A tryptophan in a surface loop, flanked by a proline and a glutamine, lay at the centre of the site on this target, an NADH:ubiquinone oxidoreductase intermediate-associated protein 30 domain-containing protein from Pseudomonadota. All structures and changes in binding described here were computed, not measured.

Target sequence, possibly a single domain: MHYIRQLLWSSCLSLGLIASSMAEESMMIDKFDAQPELRWKYFSDQVMGGVSQGRAEFEAEQGAPVVRLSGQVSTANNGGFIQIRRDIAKGSVDSATGVYLTVRGNGQLYYLHLRTSRSLMPWQYYQASFQTSEQWQTIQLPLSAFERSSSWLSKSPKASSLRNLGIVAFGRDHIADLEIAEIGFY

Starting minibinder, 69 residues: QKKKKKKKFDDEDEEYRENQRRIQRQNEKLEKLYMKMMSGDDDDDDDDDDDEILELFQKYMKFYFLYNQ

In silico complex, binder last:
């Protein structure tokens, strides 16, 4: 059985084109290509009675896919967010030490939310903030910079336990407008 | 302009940090209610002690059941 698995890996590599590219990327990268609306879900605080108004638009910028998250965030009615979220496949980021994203925006502060297999309820997440400017920039956020929202969670997120990633305009009244061209783990 | 940008970048000024602390305290209260519910404690004295947190907890539970996947 062990040698049969090794042989299958060799066969994938000999076909080379697609399998070798996929096999070499042990860590998730999302460039918002290949129907990103099927993996990225938009949510606002309206799902819990809030009043924020926003949307996610999957667009092309000079021929390259991007996502734009925009809207008006309001903390009224115990709300205060708009976001997009996607799942992290188990095993896809086990060696990660951080998250990176290529982003531009309107100068506001935004957040990444990470959820793990221990994050059972919506308020149980890790977060790290990032600043935007009108220029595209790549920002790196080490996992150690993420802070837990609840003592239910371990102090820092463990990469092998990651299950969900969110890009969030959060926690205060503001106008959100940001575009993301790529997000991944490193 | 630099002063204004530094204060804006620092949106960690006391008001900003206080908002984050308030959210964290709210999350801790939600966690306590969740732990009570999960332990099977039928009741306690959770009468009027944070009606707003009880309402928020119910909203989160509704959200969880709608988007649990």
């Amino acid at each position: 059985m062990h040698y049969i698995r090794q042989l299958l890996w060799s066969s994938c590599l000999s076909l080379g084109l697609i399998a070798s590219s996929m096999a070499e990327e042990s860590m998730m990268i999302d460039k918002f290509d290949a129907q990103p609306e099927l993996r990225w879900k938009y949510f606002s605080d309206q799902v819990m009675g809030g009043v924020s108004q926003g949307r996610a638009e999957f667009e092309a910028e000079q021929g390259a896919p991007v996502v734009r998250l925009s809207g008006q965030v309001s903390t009224a009615n115990n709300g205060g967010f708009i976001q997009i979220r996607r799942d992290i496949a188990k095993g896809s980021v086990d060696s990660a030490t951080g998250v990176y994203l290529t982003v531009r925006g309107n100068g506001q502060l935004y957040y990444l939310h990470l959820r793990t297999s221990r994050s059972l309820m919506p308020w149980q997440y890790y977060q790290a903030s990032f600043q935007t400017s009108e220029q595209w920039q790549t920002i790196q956020l080490p996992l150690s910079a993420f802070e837990r929202s609840s003592s239910w969670l371990s102090k820092s997120p463990k990469a092998s336990s990651l299950r969900n990633l969110g890009i969030v305009a959060f926690g205060r009244d503001h106008i959100a407008d940001l575009e993301i061209a790529e997000i991944g783990f490193y | 302009q630099k002063k204004k940008k530094k204060k804006k970048f620092d949106d960690e000024d006391e008001e900003y940090r206080e908002n984050q602390r308030r959210i964290q305290r709210q999350n801790e209260k939600l966690e306590k209610l969740y732990m009570k519910m999960m332990s099977g404690d039928d009741d306690d004295d959770d009468d009027d002690d944070d009606d707003e947190i009880l309402e928020l907890f119910q909203k989160y539970m509704k959200f969880y059941f709608l988007y649990n996947q």

Two binder helices met that tryptophan, W123, the first through L30, E31 and Y34 and the second through F57 and Y60. Each design was made from, and compared with, the best one so far, called the reference.

## Design 1: Y60K

Y60K, in the second helix, was predicted to be tolerated, with no gain to justify changing the reference. The tyrosine had rested against target M48, P122 and W123. Lysine lost P122 but kept the other two, perhaps because its long carbon chain could partly stand in for the ring.

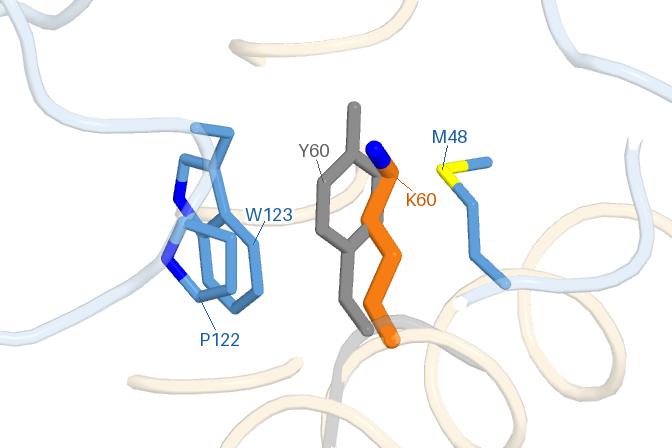
Y60K beside target M48, P122 and W123, with the old side chain gray, the new one orange and target residues blue. Here and below, any dashes link polar atoms that lie close in one sampled model; the discussion ignores those that don't recur across predictions.

## Design 2: L56H

L56H was predicted to weaken binding and was dropped. This second-helix leucine had leaned on target N78. Histidine is more polar and differently shaped, but the variant could not be placed reliably, so the cause remained unclear.

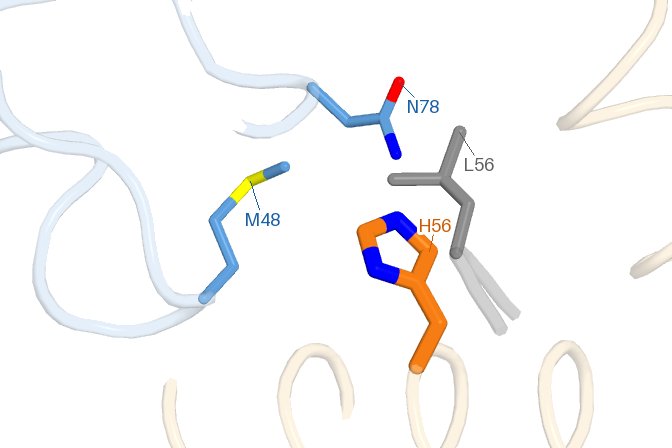
L56H near target M48 and N78.

## Design 3: N27Q + Y67Q

Together, N27Q + Y67Q were predicted to be damaging. Binder N27 had only grazed target W123, Y125 and S149, while binder Y67 had covered target F43 and V47. Taking an aromatic ring off that hydrophobic patch may have hurt, although the new pose was uncertain and neither edit was tried alone.

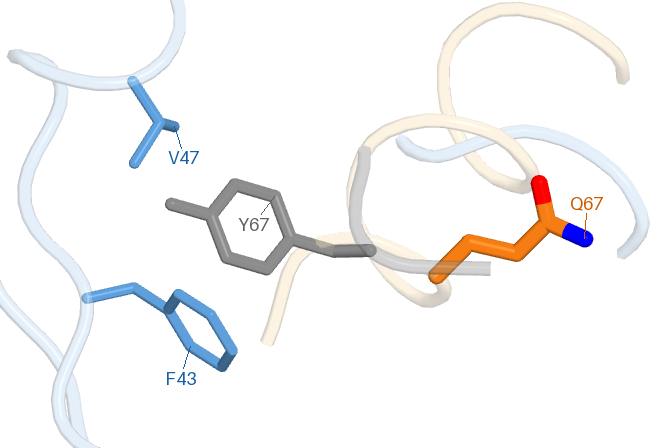
Y67Q with target F43 and V47, the variant overlaid on the reference pose.

## Design 4: Y34I

Weaker binding was predicted for Y34I, so the tyrosine stayed. From the first helix, it had lain against target M121 and W123. The model gave no dependable placement for isoleucine, whose short, branched side chain may be unable to span both.

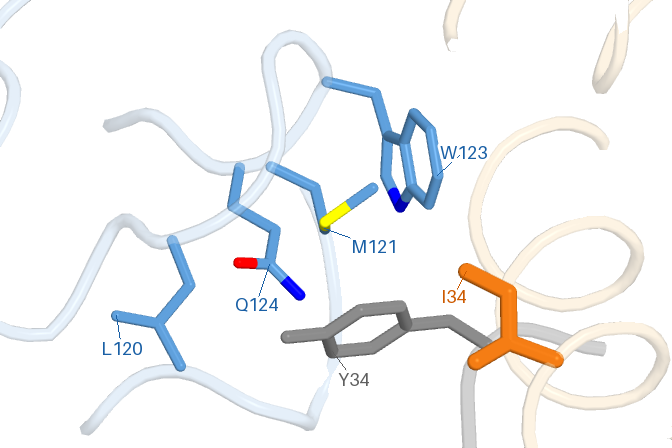
Y34I among target L120, M121, W123 and Q124.

## Design 5: E31I + F63L

The pair E31I + F63L was predicted to be damaging and was set aside. Binder E31 had hydrogen-bonded to target W123, Q124 and S150 and touched W152, while binder F63 had sat against target F43, V47 and P122. An isoleucine side chain cannot make those bonds, and leucine offers less surface than phenylalanine. Either could have mattered, and no trustworthy pose emerged.

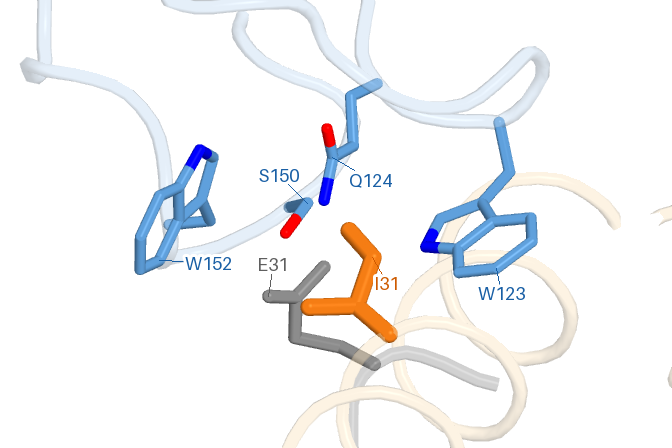
E31I with target W123, Q124, S150 and W152, the variant overlaid on the reference pose.

## Design 6: N27M + E31M

N27M + E31M was predicted to weaken binding, leaving the starting design as the reference. Two polar residues a helical turn apart became hydrophobic, and the binder's placement became uncertain. Since N27 had made only glancing contacts, losing the E31 hydrogen bonds seemed the likelier cause, though this design did not isolate it.

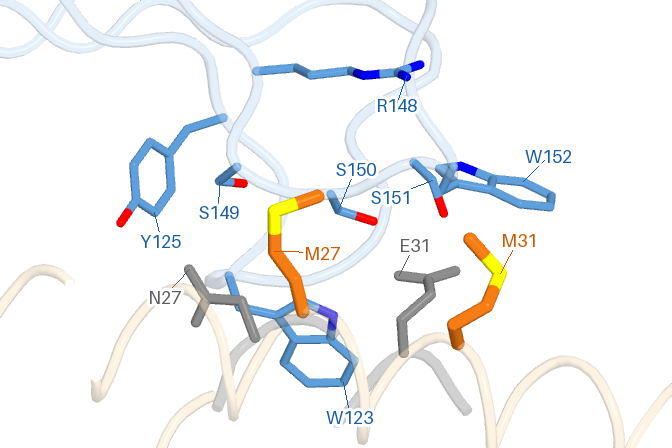
N27M + E31M near target W123, Y125 and R148 through W152, the variant overlaid on the reference pose.

## Design 7: F63W

F63W was predicted to strengthen binding greatly and became the reference. Tryptophan kept the phenylalanine's contacts with target F43, V47 and P122 and also reached M48 and F81, suggesting that its larger ring filled a hydrophobic hollow more completely. On the first helix, binder Q20 settled against target Y111, and binder N27 met target S149 and hydrogen-bonded to its backbone.

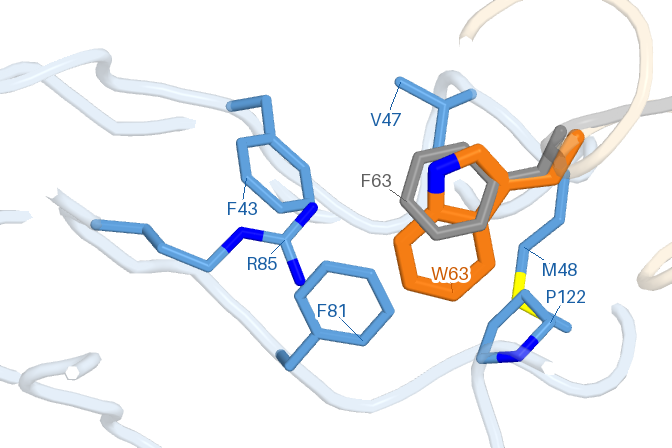
F63W among target F43, V47, M48, F81 and P122.

## Design 8: Q20L

On the W63 reference, Q20L was predicted to be damaging. Glutamine had hydrogen-bonded to target Y111 and Q127, whereas leucine merely brushed Q127 and E147. Binder I23 also lost target G171. The site appeared to need the polar amide, and Q20 was retained.

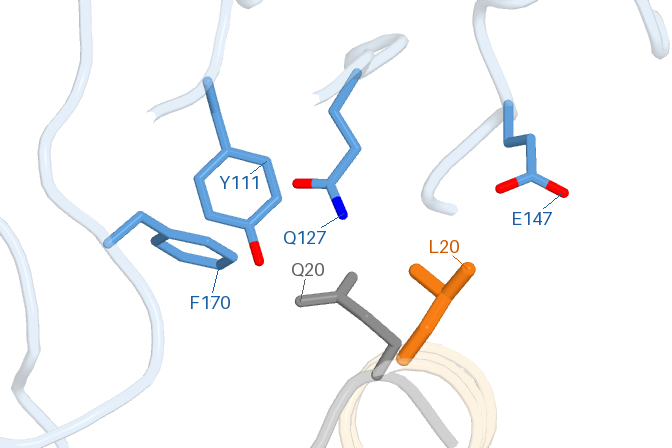
Q20L near target Y111, Q127, E147 and F170.

## Design 9: N27L

N27L was predicted to be neutral and was not adopted. Asparagine had hydrogen-bonded to target Y125 and the S149 backbone. Leucine instead lay against Y125, and binder E31 lost touch with target W152. Nonpolar contact with the tyrosine may have roughly repaid these losses.

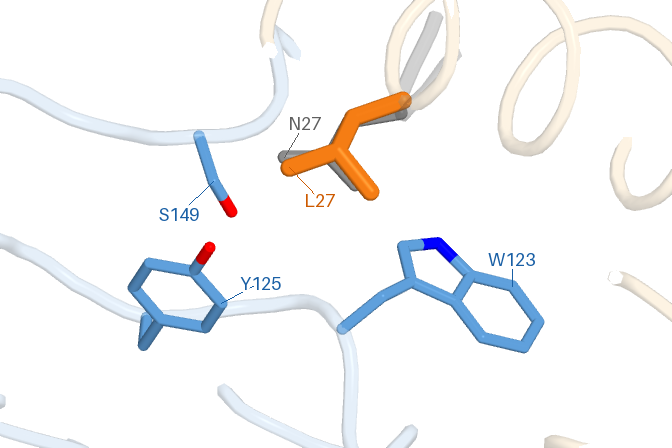
N27L beside target W123, Y125 and S149.

## Design 10: Y67W

Y67W was predicted to be tolerated, and the reference stood. The tyrosine now touched only target V47, and tryptophan added F43. However, binder Q20 lost its packing against target Y111, and binder N27 its hold on target S149, possibly cancelling any benefit.

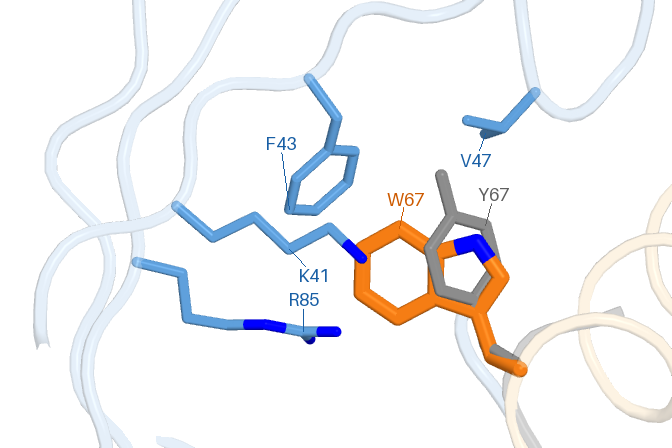
Y67W near target K41, F43, V47 and R85.

## Design 11: Y60M

Binding was predicted to weaken with Y60M, which was discarded. Like lysine earlier, methionine kept target M48 and W123 and lost P122, so local contacts did not explain the different outcomes. Wider shifts may have counted: binder Y16, Q20 and N27 lost contacts, while new ones formed with target G171 and N78.

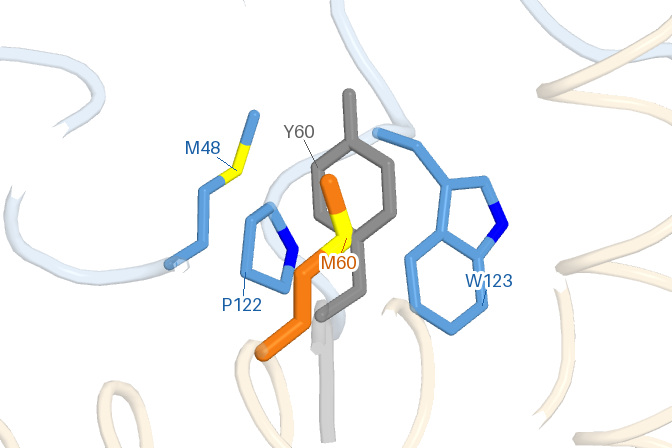
Y60M beside target M48, P122 and W123.

## Design 12: E31T

E31T left predicted binding about unchanged and was not carried forward. Threonine still hydrogen-bonded to target W123 and S150 and touched W152, but gave up the bond to Q124. A small hydroxyl side chain apparently sufficed, without a negative charge.

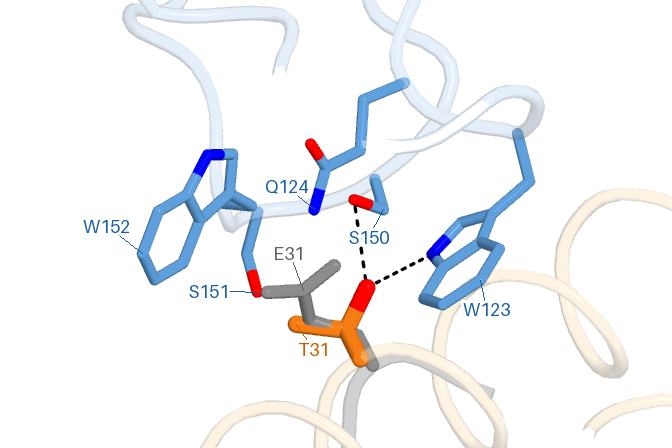
E31T among target W123, Q124, S150, S151 and W152.

## Design 13: E31W

E31W was predicted to be severely damaging and was rejected. No reliable pose was found. A bulky indole probably could neither fit where glutamate had sat, between target W123 and W152, nor reproduce its hydrogen bonds.

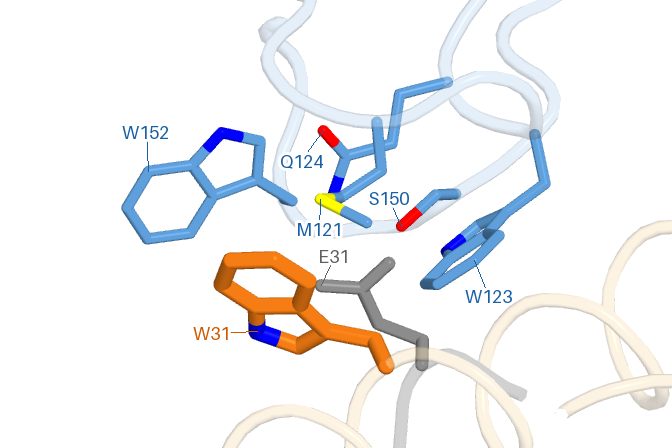
E31W with target M121, W123, Q124, S150 and W152.

## Design 14: Y64Q

Y64Q was predicted to be advantageous and joined F63W in the reference. Glutamine preserved the tyrosine's contacts with target M121 and P122 and added a hydrogen bond to the backbone of target L120. The gain plausibly came from giving that loop backbone a polar partner while still covering the neighbouring side chains.

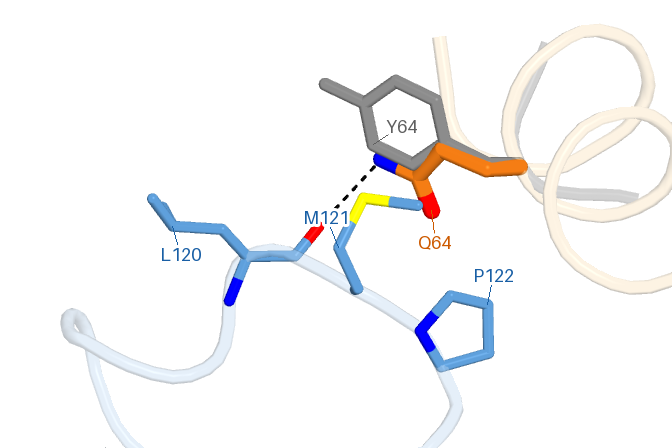
Y64Q beside target L120, M121 and P122.

## Design 15: Q24M + E31D

Stronger binding was predicted for Q24M + E31D, and both edits were kept. Binder M24 traded the glutamine's hydrogen bond to the target S149 backbone for packing against S150 and S151. The shorter binder D31 retained the bonds to target W123, Q124 and S150 but no longer touched W152, and binder Y34 gained target L120. Neither edit was tested alone, so the credit could not be divided.

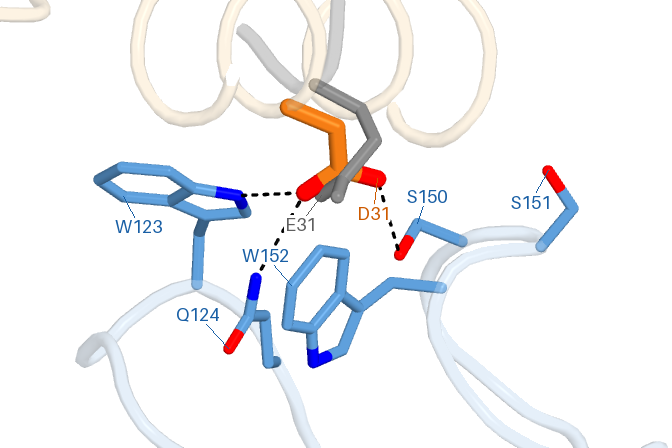
E31D among target W123, Q124, S150, S151 and W152.

## The best design

The best design combined Q24M + E31D + F63W + Y64Q. It had a confidently modelled interface and was predicted to bind far better than the start.

Its sequence: QKKKKKKKFDDEDEEYRENQRRIMRQNEKLDKLYMKMMSGDDDDDDDDDDDEILELFQKYMKWQFLYNQ

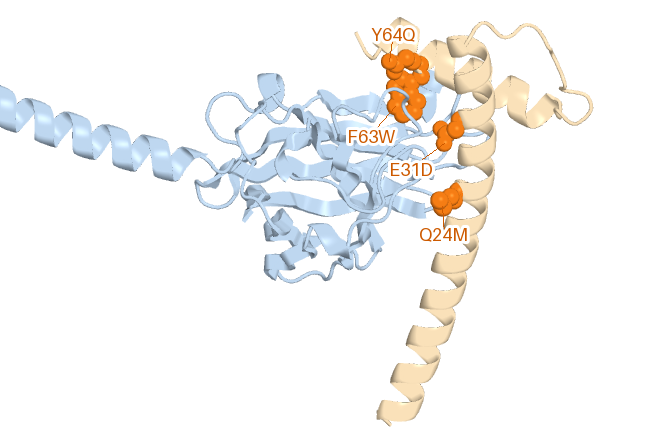
The whole final complex, with the target pale blue, the binder pale orange and side chains that differ from the start as orange spheres.

## What the target wants from a binder

On the binder's second helix, the predictions most clearly favored tryptophan at position 63, set among target F43, V47, M48, F81 and P122. They also favored glutamine at 64, within reach of the target L120 backbone. Position 67 accepted tyrosine or tryptophan, position 60 accepted tyrosine or lysine but fared worse with methionine, and leucine was preferred to histidine at 56.

On the first helix, they favored a hydrogen-bonding side chain at 31, facing target W123 and S150. Glutamate and threonine both served, and aspartate paired with methionine at 24 did best. Glutamine suited position 20, near target Q127, and tyrosine suited 34, over target M121 and W123, while 27 took asparagine or leucine.

The predictions argued against leucine at 20, isoleucine at 34 and, above all, tryptophan at 31. Other hydrophobic residues at 31 and glutamine at 67 also looked risky, though they were tried only alongside other edits.